Designing an antibody Fv against arsenate reductase

The site on this Bacteroidota/Chlorobiota arsenate reductase (glutaredoxin) posed a problem of mixed chemistry. Acidic and basic side chains lay close together among a few hydrophobic ones, so a charge that suited one neighbor could repel the next. All structures and binding effects described here are model predictions, not experimental findings.

Target sequence: MLKIYHNPRCAKSRAGLKYLQDKGLEPEIRLYLKEEFTESELADVLMRMNKAPQEIIRTQEKIYKTNFKGKNFNRDEWIKILIEYPKLIQRPIVVSKHKAIFADPAENMEEIF

Starting antibody: VH: QVQLQQSGPGLVKPSGTLSLTCAVSGASIDSKYTYSWVRQSPGRGLEWIGGIKDERNTYYSPSLKSRVTMSVDQPKNQFSLHLTSVTAADTAVYYCARNRSVNVYWGQGTLVTVSS VL: DIQLTQSPSSLSVSVGDRVTITCRASQAIDIYLAWYQQKPGKAPKLLLYAASSLKSGVPSRFSGSGSGTDFTLTISSLQPEDFATYYCQHLDKRWFFGGGTKVEIK

A model of the two together, with the target as the first chain:
Amino acid sequence: MLKIYHNPRCAKSRAGLKYLQDKGLEPEIRLYLKEEFTESELADVLMRMNKAPQEIIRTQEKIYKTNFKGKNFNRDEWIKILIEYPKLIQRPIVVSKHKAIFADPAENMEEIF
Amino acid sequence: QVQLQQSGPGLVKPSGTLSLTCAVSGASIDSKYTYSWVRQSPGRGLEWIGGIKDERNTYYSPSLKSRVTMSVDQPKNQFSLHLTSVTAADTAVYYCARNRSVNVYWGQGTLVTVSS
Amino acid sequence: DIQLTQSPSSLSVSVGDRVTITCRASQAIDIYLAWYQQKPGKAPKLLLYAASSLKSGVPSRFSGSGSGTDFTLTISSLQPEDFATYYCQHLDKRWFFGGGTKVEIK
């Protein structure tokens, strides 16, 4: 099942969804800012991306700079932080059966296909 | 493709129990989704009855809460609606649905008439 | 508890007309308002979500706008297949529906 973690207010996220739709694909849309990740869900996405939580942080966000920059957290602590502050998560993320990637730029999705 | 197929009697006597079942195909029932019931009568439009994720995560419309029960039969891949003490006001088309946020699959609808 | 108030309750219109339907929420719901189309004997069909995002396969003549409490569905040039009843909807554990707007061909 193809899934996209989507923010409708974000141009990059809209471009990623449009790319999939232009290829005739209909991913499940996950509005992660409205419906929170679970810890297991985010851990699974990170595993499929082969990335540490720090690698998916939007470091330009004020909340990151103010509250988290320069602090040491382990993997589980970072996962809980990203669930509490989902705006920190880079988007869109597209998940296939075995892989997940950032679809920004949208051409990155060729790694899934 | 996920499909929802409704079944159950279309005629129920007053004071009886309305019982409907929704069979899911193309995917297993999974508690990350909500399995919902919505009804519609002429003049009242769409009315949400309730939704169930699992035994611990069940939500009912406040106006129907005292009369409604929902359940999931995981082995049969089905979910069900029971509405007790029915009156003519419960005559409606009943829809089942599976949703997660904006991703919604609907059943075909079942007209249930409450009449002697 | 959230109430969605749609206006108007019905319209008589001609093919080619621009149709505007409004939905007002009793409290702010950000952009999380959906629009459904329903034809007689069929389940509701999702047209738009998140106020203005078109569902895949929905014609571009359908558009939506709004945030907070006030939302609008627009059909830019009505087609014969567009006569139906339209519902706004919000989901927050519970489903909240507007009263519907019946769009009839004149």

Residues are numbered sequentially along each chain, not by an antibody convention. Initially, the heavy-chain CDR-H3 loop lay against target Glu28, Ile29 and Arg30, while the light chain reached Pro8, Arg9, Ile29 and Lys34. Each mutant was built from, and compared with, the best design so far, called the baseline.

Mutant 1. Light-chain D30V/S56R underperformed in silico. Asp30 in CDR-L1 had formed a salt bridge with target Arg9, which valine cannot do, and Ser56 in CDR-L2 had only grazed target Gln21 and Glu26. The mutant had no reliable pose, and neither mutation could be blamed individually.

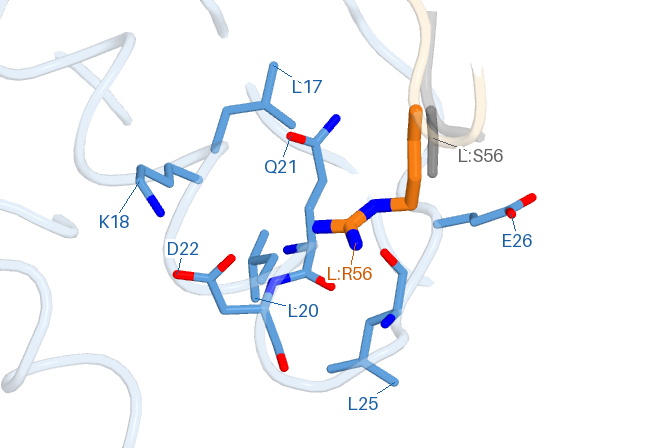
Light-chain S56R near target Gln21 and Glu26, overlaid on the earlier pose, with the old side chain gray, the new one orange and target residues blue. These views use one predicted model apiece and draw its polar contacts as dashes; the text goes by what most predictions agree on, which may be fewer bonds.

Mutant 2. With heavy-chain R56E and light-chain Y32D, the modelled interaction became much weaker. Arg56 in CDR-H2 had made no consistent contact, whereas Tyr32 in CDR-L1 had rested against target Lys34. Aspartate offered that lysine an opposite charge but gave up the ring's broad surface. That loss may have mattered, though the uncertain pose and second mutation left the cause open.

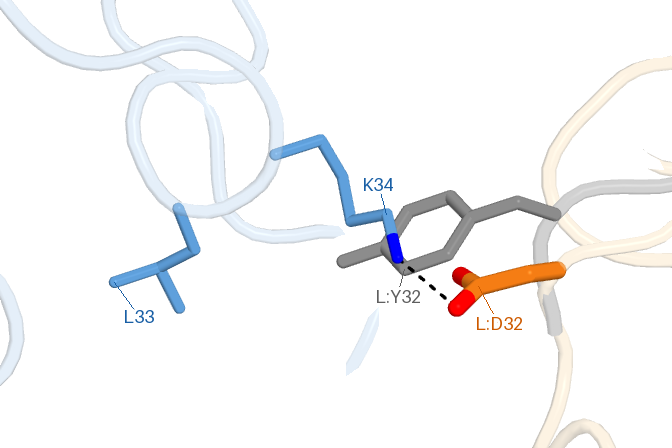
Light-chain Y32D beside target Leu33 and Lys34.

Mutant 3. Heavy-chain Y33H underperformed the baseline in silico. Tyr33 in CDR-H1 had hydrogen-bonded to target Glu28. Histidine can also donate a hydrogen bond, but its shorter reach may have been insufficient; no dependable pose emerged to check this.

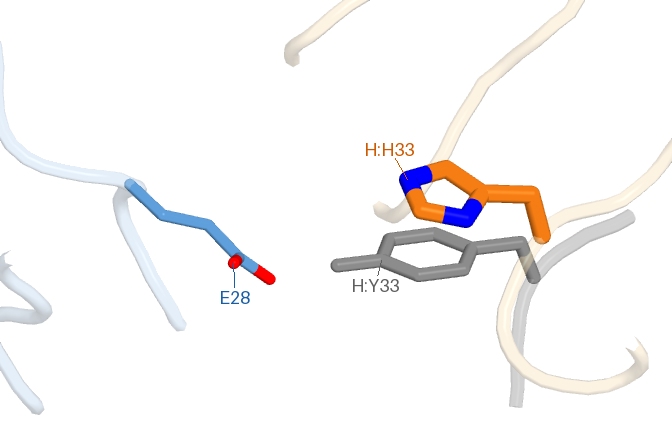
Heavy-chain Y33H beside target Glu28.

Mutant 4. Heavy-chain S101D with light-chain S56N strengthened the modelled interaction and became the baseline. Both serines had made only glancing contacts. In CDR-H3, Asp101 lay against target Arg30 and Leu31, forming a salt bridge with the arginine and a hydrogen bond to the leucine's backbone, despite the like charge of nearby Glu35. Asn56 settled against target Gln21 and Glu26 and hydrogen-bonded to the latter. Either or both could have supplied the gain.

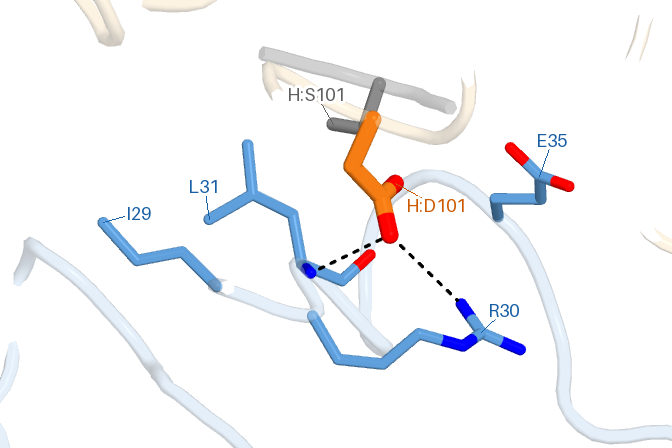
Heavy-chain S101D among target Ile29, Arg30, Leu31 and Glu35.

Mutant 5. Light-chain I31A made the modelled interaction far weaker. Ile31 in CDR-L1 had lain against target Arg9, and with alanine the complex could not be placed reliably. Arginine has a hydrocarbon stem beneath its charged tip, and a lone methyl group probably covered too little of it.

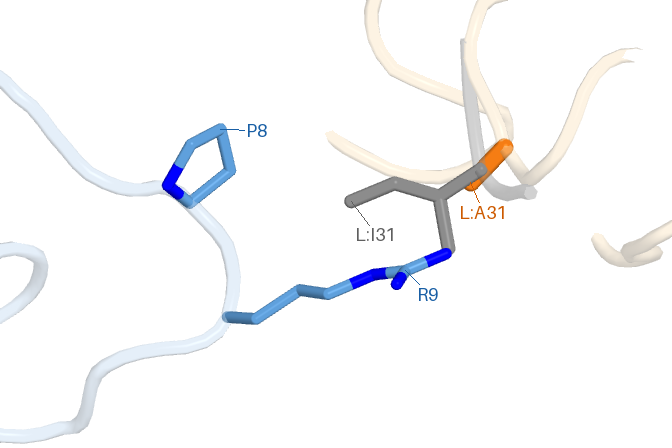
Light-chain I31A beside target Pro8 and Arg9.

Mutant 6. Light-chain L91D outperformed the baseline in silico and replaced it. This CDR-L3 position kept its backbone hydrogen bond to target Lys34. Elsewhere, heavy-chain Val102 gained contact with target Leu31, while light-chain Asp92 lost its salt bridge to Lys34. An extra acid near a lysine was plausibly favorable, but the contacts did not clearly explain the improvement.

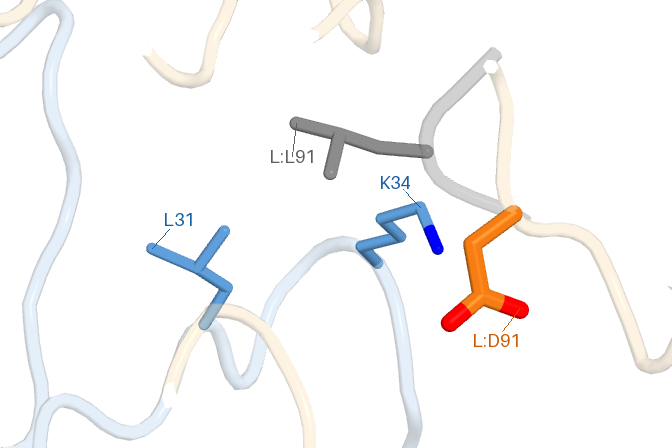
Light-chain L91D near target Leu31 and Lys34.

Mutant 7. The modelled interaction grew stronger with heavy-chain K32S and light-chain Y32W, and both were carried forward. Serine in CDR-H1 removed a positive charge near target Lys3 and only brushed Glu35. Where tyrosine had covered target Lys34, the larger tryptophan spanned Pro8, Leu31, Leu33 and Lys34. Light-chain Tyr49 also gained contact with target Leu31, and light-chain Asp91 exchanged its backbone hydrogen bond to Lys34 for a salt bridge. Reduced repulsion and wider nonpolar burial were both plausible causes.

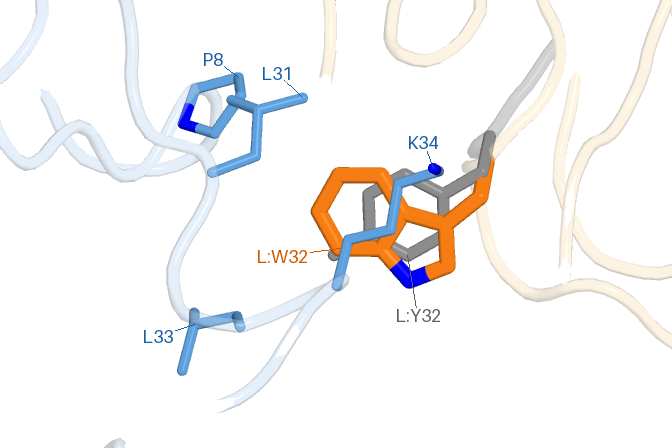
Light-chain Y32W with target Pro8, Leu31, Leu33 and Lys34.

Mutant 8. Light-chain I31W/Y49T underperformed badly in silico and gave no trustworthy pose. Ile31 had contacted target Arg9, and the framework residue Tyr49 had contacted target Leu31. Tryptophan may have crowded the first spot, or threonine may have left a gap at the second.

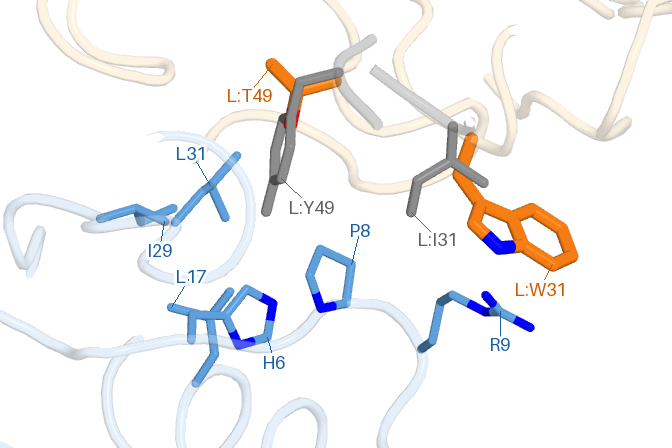
Light-chain I31W/Y49T near target Pro8, Arg9, Ile29 and Leu31.

Mutant 9. Combining heavy-chain D101N with light-chain Y49T greatly weakened the modelled interaction. Asn101 kept its contacts with target Leu31 and hydrogen-bonded to Glu35, but lost the salt bridge and packing with Arg30. Thr49 no longer reached Leu31, and light-chain Asp91 reverted from a salt bridge to a backbone hydrogen bond with target Lys34. Relieving the repulsion from Glu35 apparently could not offset these combined losses.

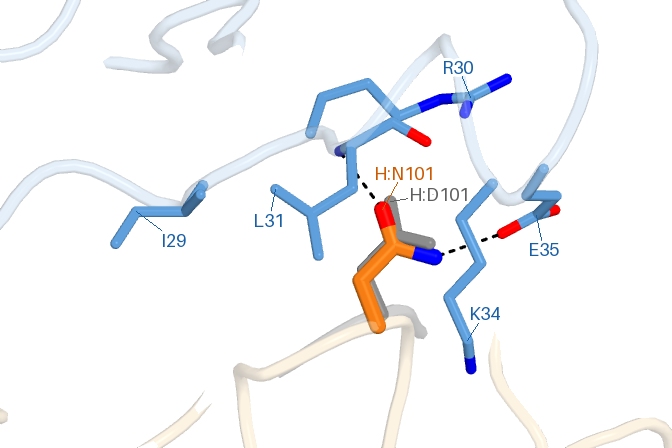
Heavy-chain D101N near target Arg30, Leu31 and Glu35.

Mutant 10. Light-chain Y49H gave a weaker modelled interaction. The smaller, more polar histidine only skimmed target Leu31, against which tyrosine had packed. This single mutation suggested that covering the leucine mattered, consistent with both mutants that carried Y49T.

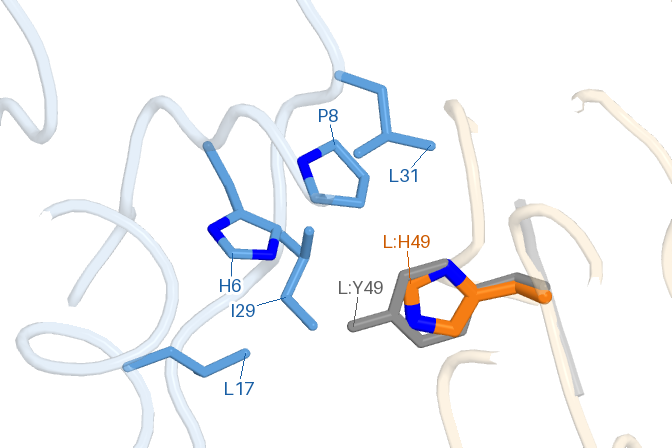
Light-chain Y49H near target Ile29 and Leu31.

Mutant 11. Light-chain D30E left the modelled interaction essentially unchanged, so the baseline kept Asp30. Glutamate preserved the charge but formed no stable contact in place of the salt bridge to target Arg9. That bridge therefore seemed to contribute little, although negative charge in the vicinity might still have helped.

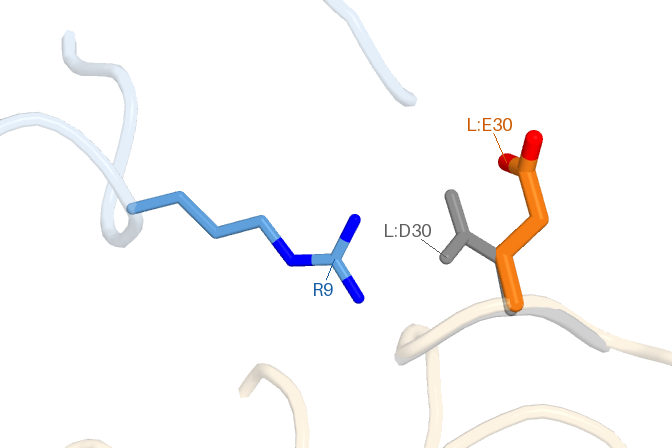
Light-chain D30E near target Arg9.

Mutant 12. Heavy-chain Y33K/R100Y underperformed in silico. Lys33 scarcely reached target Glu28, where tyrosine had both packed and hydrogen-bonded. Arg100 in CDR-H3 had by now been pairing with target Glu35 and Glu41, despite lying near Lys3 and Arg30. Tyr100 lost those salt bridges but lay against Lys3, Glu28 and Arg30 and hydrogen-bonded to Lys3. Heavy-chain Arg98 also gained a salt bridge to Glu28, yet the new contacts apparently fell short of replacing the old.

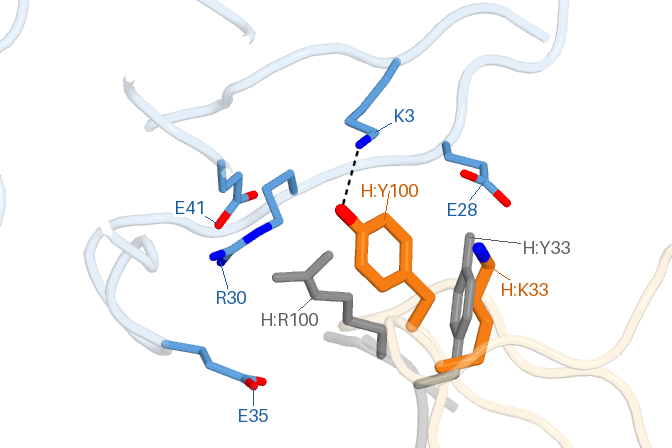
Heavy-chain Y33K/R100Y among target Lys3, Glu28, Arg30, Glu35 and Glu41.

Mutant 13. Heavy-chain R100N sharply weakened the modelled interaction. The short, neutral asparagine lost both salt bridges and the packing on target Arg30, making only marginal contact with Glu28 and Ile29. Neighboring heavy-chain Asp101 lost its hold on Arg30 and the Leu31 backbone, pairing with target Lys34 instead. Arg100 thus appeared to help position the loop as well as bind the target's acids.

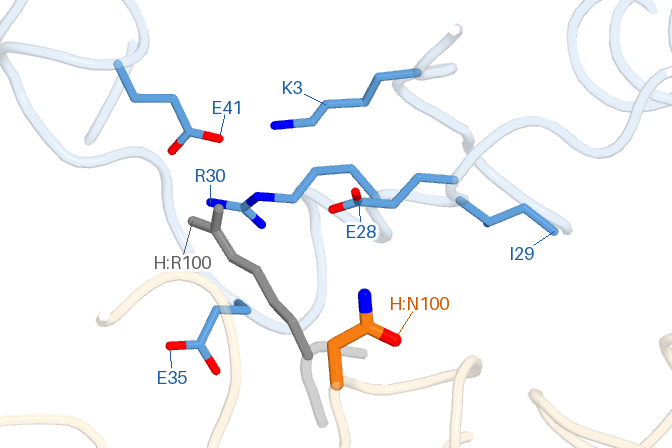
Heavy-chain R100N near target Glu28, Ile29, Arg30, Glu35 and Glu41.

Mutant 14. Heavy-chain Y33H/V102E underperformed by a wide margin in silico. His33 lost the hydrogen bond to target Glu28 and hardly met that residue, supporting the earlier inference about reach. Val102 in CDR-H3 had contacted target Ile29 and Leu31, but glutamate retained only Ile29. A carboxylate against this nonpolar patch probably added a cost, since burying a charge strips away its water.

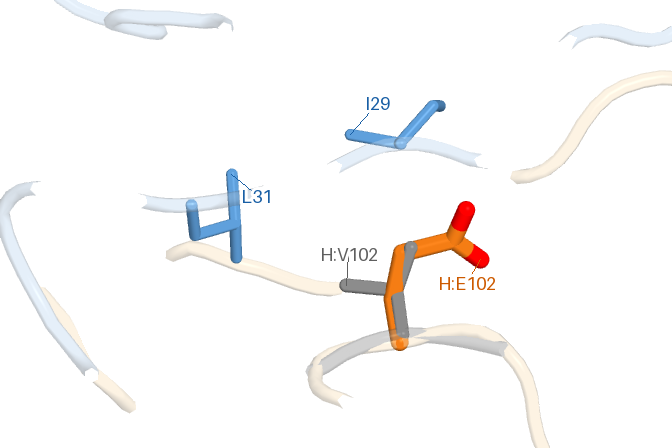
Heavy-chain V102E beside target Ile29 and Leu31.

Mutant 15. For heavy-chain S32R/V102L, the modelled interaction was much weaker. Arg32 restored a positive charge near target Lys3, while Leu102 kept valine's contacts with Ile29 and Leu31. Elsewhere in the heavy chain, Tyr33 lost its packing on target Glu28, Arg100 its salt bridge to Glu35, and Asn103 its hydrogen bond to the Ile29 backbone. Repulsion, extra bulk or both may have shifted the loops.

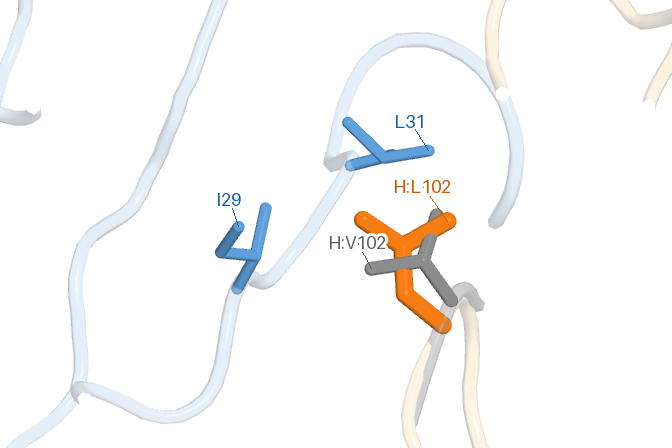
Heavy-chain V102L beside target Ile29 and Leu31.

Mutant 16. Light-chain D30A/A50R heavily underperformed in silico, with no dependable pose. Ala30 could not pair with target Arg9, and a long cation replaced the small CDR-L2 alanine that had rested on target Pro8. Because D30E had shed the same bridge without penalty, crowding or repulsion from Arg50 seemed the likelier cause, although D30A also removed a charge.

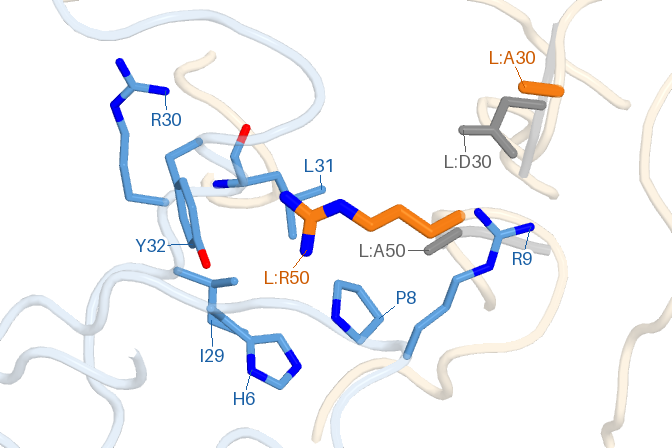
Light-chain D30A/A50R near target Pro8 and Arg9, overlaid on the earlier pose.

The best design overall was mutant 7, carrying heavy-chain K32S/S101D and light-chain Y32W/S56N/L91D. It far outperformed the starting antibody in silico, and its interface was predicted with confidence.

Final antibody: VH: QVQLQQSGPGLVKPSGTLSLTCAVSGASIDSSYTYSWVRQSPGRGLEWIGGIKDERNTYYSPSLKSRVTMSVDQPKNQFSLHLTSVTAADTAVYYCARNRDVNVYWGQGTLVTVSS VL: DIQLTQSPSSLSVSVGDRVTITCRASQAIDIWLAWYQQKPGKAPKLLLYAASSLKNGVPSRFSGSGSGTDFTLTISSLQPEDFATYYCQHDDKRWFFGGGTKVEIK

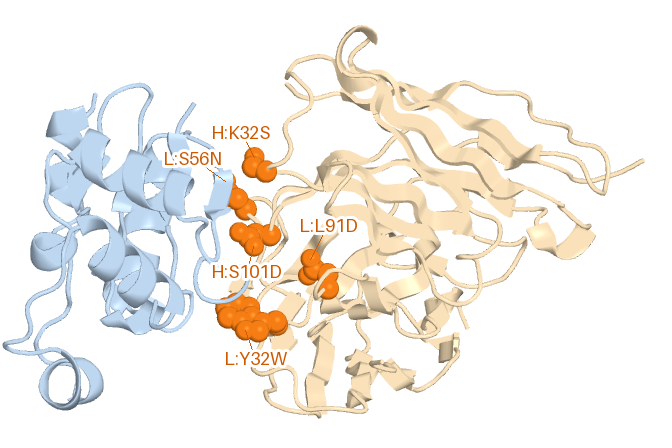
The final complex, with the target pale blue, the antibody pale orange and side chains that differ from the start as orange spheres.

The predictions favored a binder that followed the target from Glu28 to Glu35, matching its chemistry residue by residue. In the heavy chain, that meant Tyr33 reaching Glu28, a long cation at 100 for Glu35 and Glu41, and an acid at 101 for Arg30. Compact, nonpolar Val102 covered Ile29 and Leu31, and Asn103 bonded to the Ile29 backbone. In the light chain, the favored arrangement had large aromatics at 32 and 49 around target Leu31, a medium-sized hydrophobe at 31 against Arg9, a small residue at 50 against Pro8, a hydrogen-bond donor at 56 for Glu26, and an acid at 91 near Lys34.

The clearest predicted penalties came from shrinking heavy-chain Tyr33 or Arg100, or light-chain Ile31 or Tyr49. On the less certain evidence of paired mutations, the predictions also favored avoiding a cation at heavy-chain 32, charge or added bulk at heavy-chain 102, and arginine at light-chain 50.